# Reading a minibinder's interface with an N-acetyltransferase

Target, an N-acetyltransferase from Bacilli: MTAERTQTQLLLAQNTVIPGERIILRPITFDDAADLYEYGQDPETTEFVFETHATIEESILGIGTYFMSDPIGKFAIELRSENKMIGTFDLRVNENDSKAEIGYVLNKAYQGNGYMTEAGALILDLAFNTLRLNKVFSLHDVKNPQSGAVMKRLNMTYEGTLRQDKFFKGKFCDYSYYSILKTEYH

Starting binder, 66 residues: NEEYRRKIKMYGELIEITEDAIEYVEKNGKGSAEAEEILKALNKILMYTHVMKQTTEHFLAKALAQ

Co-folded model of the target and the binder:
């Protein structure tokens, strides 16, 4: 790991709790298992994001093996008013190219309240003002228009559709690519 | 609350110890492959300790607000 990579990852590690107005971004813990399972068991919510959890034990396993094993850039979205994790937001840095990919999921019961846009705004501020990256991008399955709506509300620009870019849940899926540059971020 | 404060203090001490170890290996490792492996492990410990400290601070703050 180069000195430059160490610095960006250290900055991420030092900024892993990010308070917003209605939400807090923070590391996921095992105490979040029930909240994760609430939306992780819903095939509609998980359709484009991860394999649906059949049991809470699968949610516990995911917390341990995906989130807590490598927590840098991975955030629970905690709703202050309910003291509840309502989703997750990931920032995956490619330091060599000075860019990061974002990915997110929100409990369906909490959609339509601007929580994901608030989370995205906090993450863009981290990416551009703390990490000083050049670009943030996201991909979403073309059949998932809600994800695209969040990207548009974050002022991200549609760059194109990547044909059959990922194999997911037994099929090759087309992905819409959105991005925002540091020079566009205000 | 006493448990949270104890952990936060312990993580702070671990950060300091880990930073000192990194500095030592950087100054004395002569850029060797072995030194790079050790630095990789120490940097991971440092980063995860920062994550755990901030998480514990968050939950302490919530406990104190009740």
């Amino acid at each position: 790991m180069t000195a430059e990579r160490t610095q960006t990852q250290l900055l991420l590690a030092q900024n892993t709790v990010i308070p917003g107005e209605r939400i807090i971004l923070r590391p996921i813990t095992f105490d979040d298992a029930a909240d994760l399972y609430e939306y992780g068991q819903d095939p509609e919510t998980t359709e484009f994001v991860f394999e649906t959890h059949a049991t809470i034990e699968e949610s516990i396993l995911g917390i341990g093996t995906y989130f807590m094993s490598d927590p840098i850039g991975k955030f629970a979205i905690e709703l202050r008013s309910e003291n509840k994790m309502i989703g997750t937001f990931d920032l995956r840095v490619n330091e060599n190219d000075s860019k990061a990919e974002i990915g997110y999921v929100l409990n369906k019961a909490y959609q339509g309240n601007g929580y994901m846009t608030e989370a995205g705004a906090l993450i863009l501020d981290l990416a551009f003002n703390t990490l000083r990256l050049n670009k943030v991008f996201s991909l979403h399955d073309v059949k998932n228009p809600q994800s695209g709506a969040v990207m548009k509300r974050l002022n991200m620009t549609y760059e194109g559709t990547l044909r059959q870019d990922k194999f997911f849940k037994g099929k090759f899926c087309d992905y819409s690519y959105y991005s925002i540059l540091k020079t566009e971020y205000h | 609350n006493e448990e949270y404060r104890r952990k936060i203090k312990m993580y702070g001490e671990l950060i300091e110890i880990t930073e000192d170890a990194i500095e030592y290996v950087e100054k004395n490792g002569k850029g060797s492959a072995e030194a790079e492996e050790i630095l990789k492990a120490l940097n991971k410990i440092l980063m995860y300790t920062h994550v755990m400290k901030q998480t514990t601070e968050h939950f302490l703050a919530k406990a104190l607000a009740q």

The site spans a target helix (Q9, L10, A13, Q14), strand residues (I24, R26, E78, N83) and loops that include R5, T6, T16, V17, P27, T29, P71 and I72. The binder faces it with its second helix, where all the changes fall.

The structures and outcomes here are computed predictions, judged at the interface, and none is measured. Each trial modifies the best design so far, called the reference, and is compared with it.

## Along the binder's second helix

Q: What happens with N43R and Q54R?

A: The design scores far below the reference, and no reliable pose emerges. The binder's N43 rests on target T6, while its Q54 hydrogen-bonds to the backbone of target A13 and T16. A long, charged arginine may fit poorly where that amide does, though either change could be responsible.

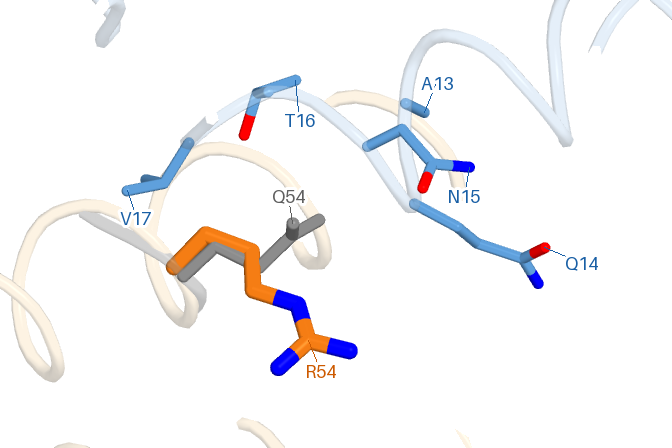
Q54R beside target A13, Q14 and T16, with the old side chain gray, the new one orange and target residues blue. Dashes in these pictures mark polar contacts in a single prediction; the text follows the consensus of the predictions, so the two can differ.

Q: How do H50T and K62I fare?

A: They score far below the reference, leaving the binder's placement uncertain. Its H50 lies against target A13 and Q14, and its K62 makes a salt bridge to target E78 and a hydrogen bond to N83. Threonine has less reach than histidine, and isoleucine can form neither polar link.

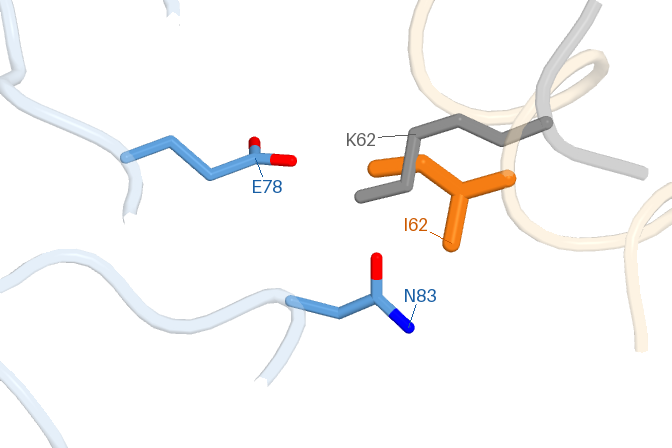
K62I near target E78 and N83.

Q: What about M47Q, Q54S and H58N?

A: This trial lands far below the reference, with no trustworthy pose. The binder's M47 covers target Q9, L10 and A13, and its H58 meets target V17, I24 and R26 while hydrogen-bonding to E78. The changes make position 47 polar and shrink positions 54 and 58, plausibly disturbing both packing and hydrogen bonds.

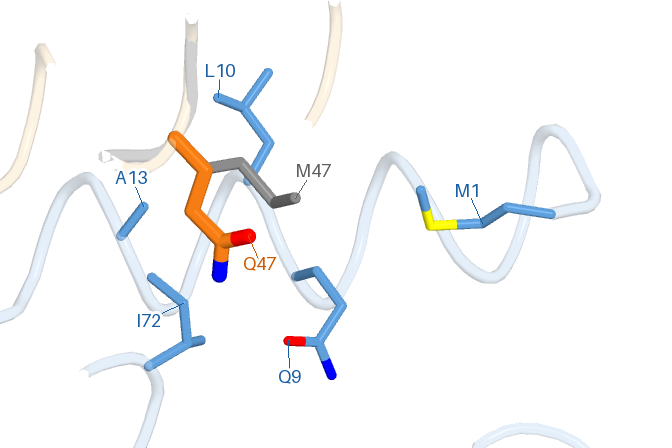
M47Q near target Q9, L10 and A13, with the variant overlaid on the earlier pose.

Q: Where do Y48I and F59L leave the design?

A: It scores below the reference. Binder Y48 touches target P71 and I72 and hydrogen-bonds to the S69 backbone, while binder F59 lies on target R26 and T29. Neither replacement keeps a steady contact, and binder V51 and Q54 stop packing on target T16. The smaller side chains may lack the rings' reach.

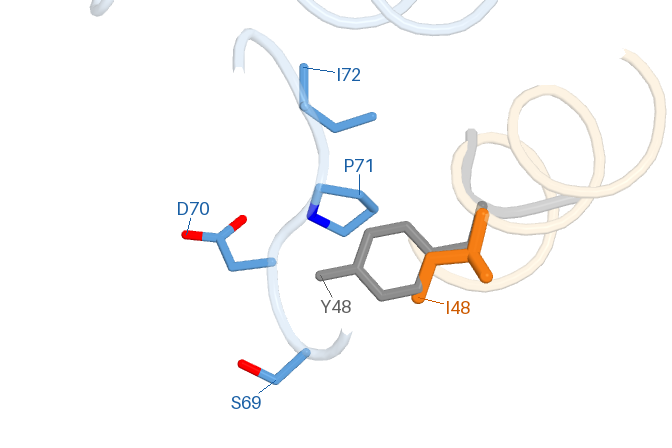
Y48I beside target S69, P71 and I72.

Q: What comes of H50K, F59W and K62S?

A: The score falls far below the reference, and the complex cannot be modelled with confidence. Serine cannot replace the binder's salt bridge to target E78, tryptophan adds bulk near target R26, and lysine removes the ring beside target A13. Any of these might matter.

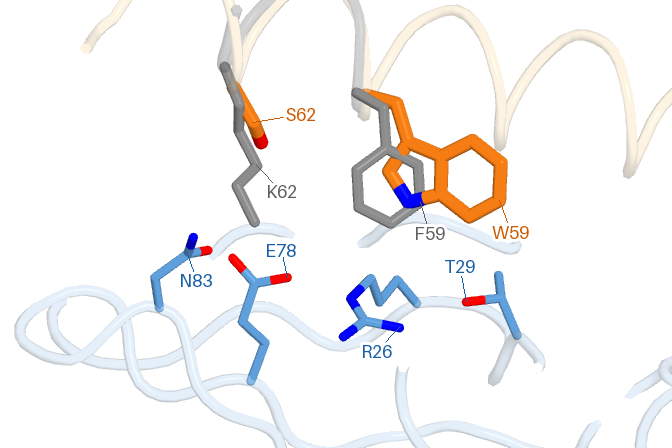
F59W and K62S near target R26, T29, E78 and N83, with the variant overlaid on the earlier pose.

Q: How do E36R, M47H and V51I compare?

A: Together they score far below the reference, without a dependable pose. Binder E36 only grazes target M1, but binder V51 nestles among target A13, T16, P27 and P71. Isoleucine could crowd that space, and histidine may suit target L10 less well than methionine does.

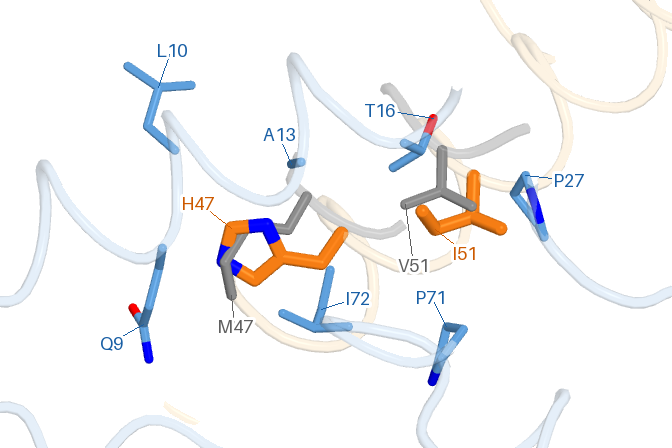
V51I and M47H among target L10, A13, T16, P27 and P71.

## The target's first helix and nearby loops

Q: What do N43W and H50Y do?

A: The pair scores above the reference and replaces it. Binder position 43 moves from target T6 to R5, whose long side chain offers a surface for tryptophan's ring. Binder Y50 keeps the histidine's contacts with target A13 and Q14, reaches L10 and hydrogen-bonds to Q14. Binder M47 gains target I72, while binder Y48 loses I72 and binder V51 loses target A13. The larger rings probably help, though their shares cannot be separated.

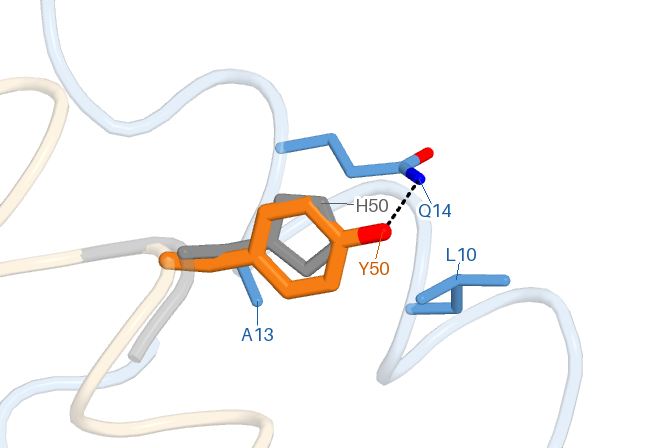
H50Y against target L10, A13 and Q14.

Q: What follows from E36D and M47N?

A: They score below the reference. Binder E36 now forms a salt bridge with target R5, which the shorter aspartate loses. Asparagine at binder position 47 still touches target A13 and I72 but gives up L10. Side-chain length may count at both positions.

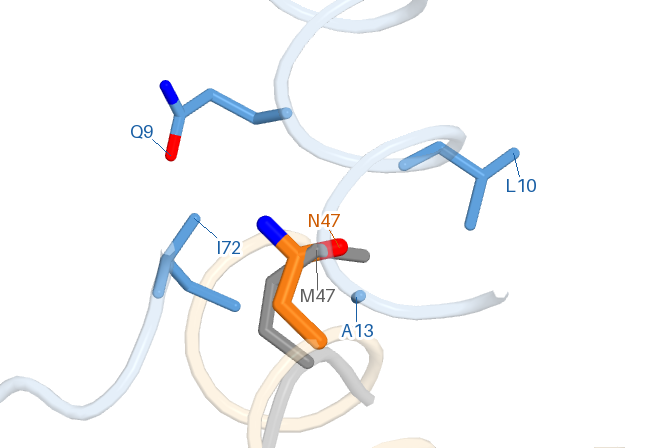
M47N near target L10, A13 and I72.

Q: What is the result of V51A and K62L?

A: The variant ends up far below the reference, its pose unresolved. Alanine offers less surface than binder V51 presents to target T16, P27 and P71. Leucine, like the isoleucine and serine tried at binder position 62, cannot pair with the charge of target E78, a possible common thread.

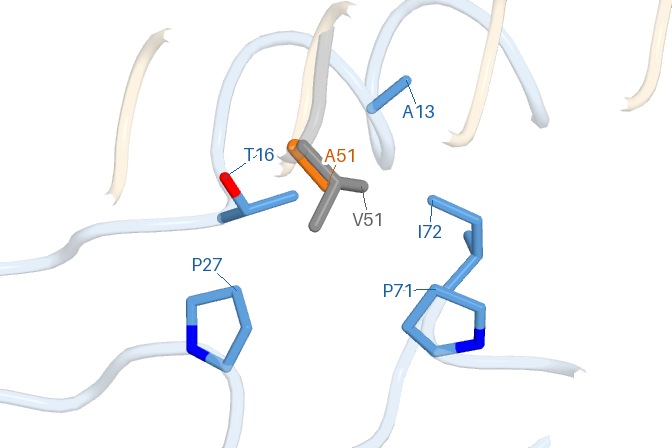
V51A near target T16, P27 and P71.

Q: How does the design do with K40A, Y48E and T49S?

A: It scores above the reference, and all three changes carry forward. The contacts do not explain the gain. Binder position 40 only brushes target R5 before and after, position 49 has no lasting contact, and position 48 gives up target P71. Binder M47 also loses target I72. Since the Y48 ring is dispensable here, the earlier drop with Y48I may owe more to F59L.

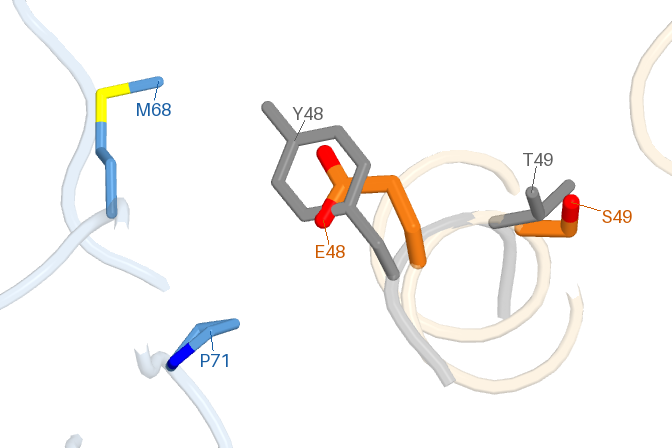
Y48E and T49S near target M68 and P71.

## Binder positions 36 to 56

Q: What happens with L39S, M47A and Y50F?

A: Their score is far below the reference. Binder S39 loses leucine's contact with target R5, A47 only skims the target, and F50 keeps its packing but lacks the hydroxyl that bonds to target Q14. Binder E36 and W43 also lose R5. New contacts from binder L46, V51 and Q54 to the target helix evidently do not compensate.

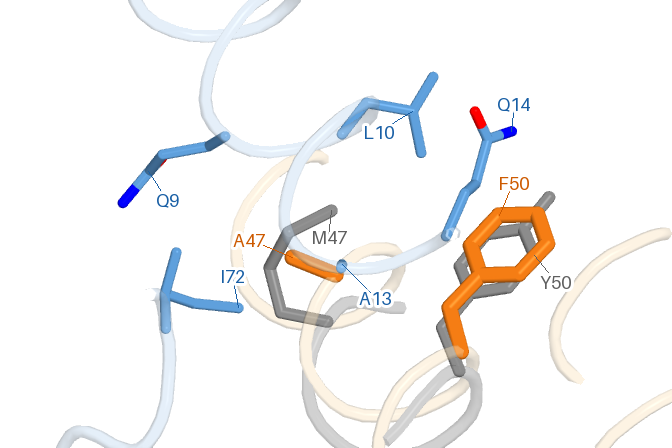
Y50F and M47A near target L10, A13 and Q14.

Q: What about W43A and M47V?

A: These changes put the design far below the reference. Binder W43 covers target R5 and T6, whereas alanine scarcely reaches T6, and the salt bridge from binder E36 to R5 disappears. Binder V47 keeps target L10 and A13 and adds Q9 and I72, so the missing ring seems the likelier cause.

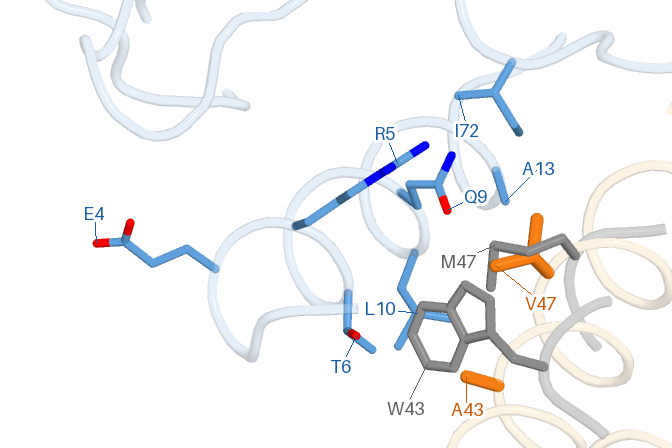
M47V and W43A near target R5, T6, L10 and A13.

Q: How do L46A and Y50F fare?

A: The pair scores far below the reference. Binder L46 has only a glancing contact with target L10, which alanine loses. Binder F50 stays on target A13 and Q14 but loses L10 and the hydrogen bond to Q14. Both trials with Y50F lose that bond, suggesting the hydroxyl matters, although neither isolates it.

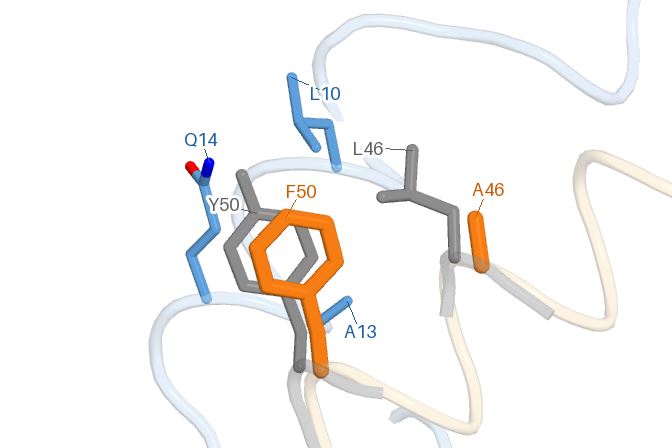
Y50F and L46A near target L10, A13 and Q14.

Q: Where do E36D, L39Q and V51T lead?

A: To a score far below the reference. Aspartate at binder position 36 again fails to keep the salt bridge with target R5. Binder Q39 still meets R5, and T51 keeps target P27 and P71 while adding T16. Beyond the lost bridge, the cost may come from placing polar groups where nonpolar ones pack.

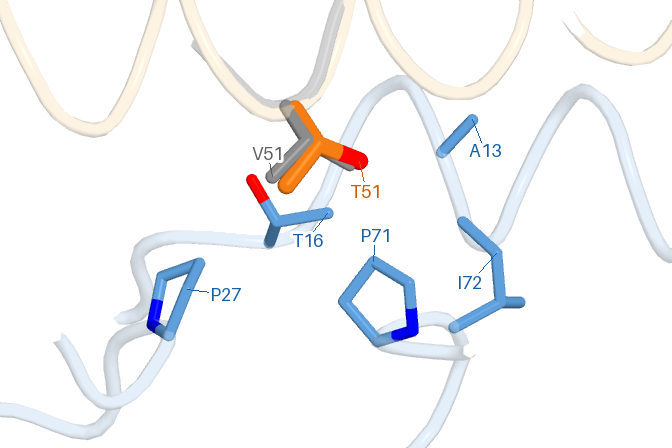
V51T among target T16, P27 and P71.

Q: What do W43F and T56A do?

A: The design scores about level with the reference, which stays. Binder F43 keeps target R5 and trades T6 for Q9 and L10, and position 56 has no stable contact either way. Binder M47 gains target Q9 and I72, while binder F59 loses target T29. A smaller aromatic ring appears able to serve at position 43.

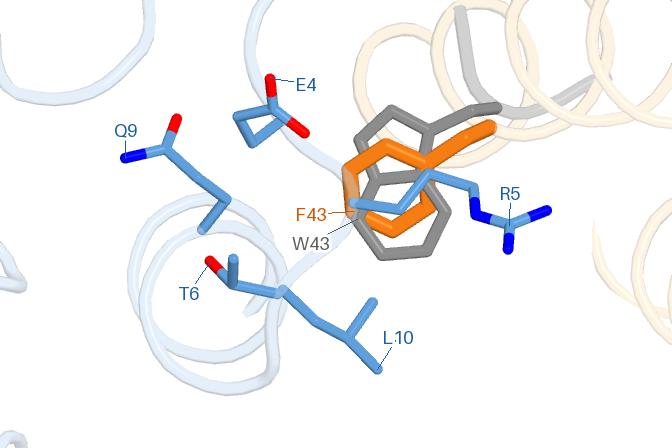
W43F near target R5, T6, Q9 and L10.

## The whole interface

The best design carries K40A, N43W, Y48E, T49S and H50Y. It scores far above the start, with a confidently predicted interface.

Final binder: NEEYRRKIKMYGELIEITEDAIEYVEKNGKGSAEAEEILAALWKILMESYVMKQTTEHFLAKALAQ

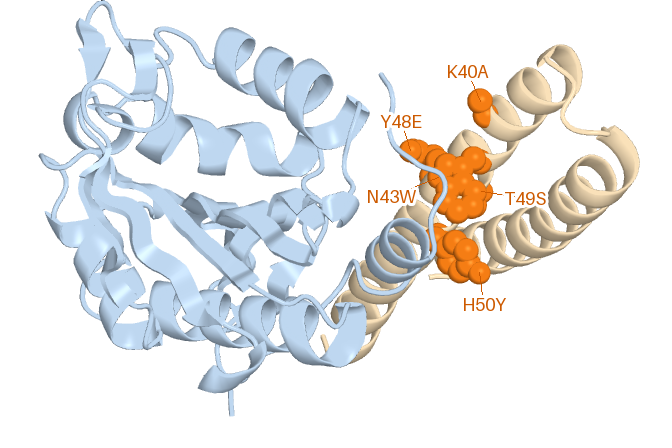
The final complex, with the target pale blue, the binder pale orange and side chains that differ from the start as orange spheres.

Because every trial combines changes, preferences at single positions are inferences. Around target R5, the predictions favor an aromatic ring at binder position 43, leucine at 39 and a glutamate at 36 long enough to form a salt bridge. Along the target helix, they favor methionine at binder 47 against L10 and A13, and tyrosine at 50 to combine packing with a hydrogen bond to Q14.

Further along, they favor keeping binder V51 against target P27 and P71, and binder Q54 bonded to the backbone of target A13 and T16. The far end rests on binder F59 against target R26 and T29, and on binder H58 and K62 as polar partners for target E78. Binder positions 40, 48, 49 and 56 appear more tolerant.

The predictions argue against removing the ring at binder position 43, the hydroxyl at 50 or the positive charge at 62, and against shortening 36 or placing small or polar side chains at 47 and 51.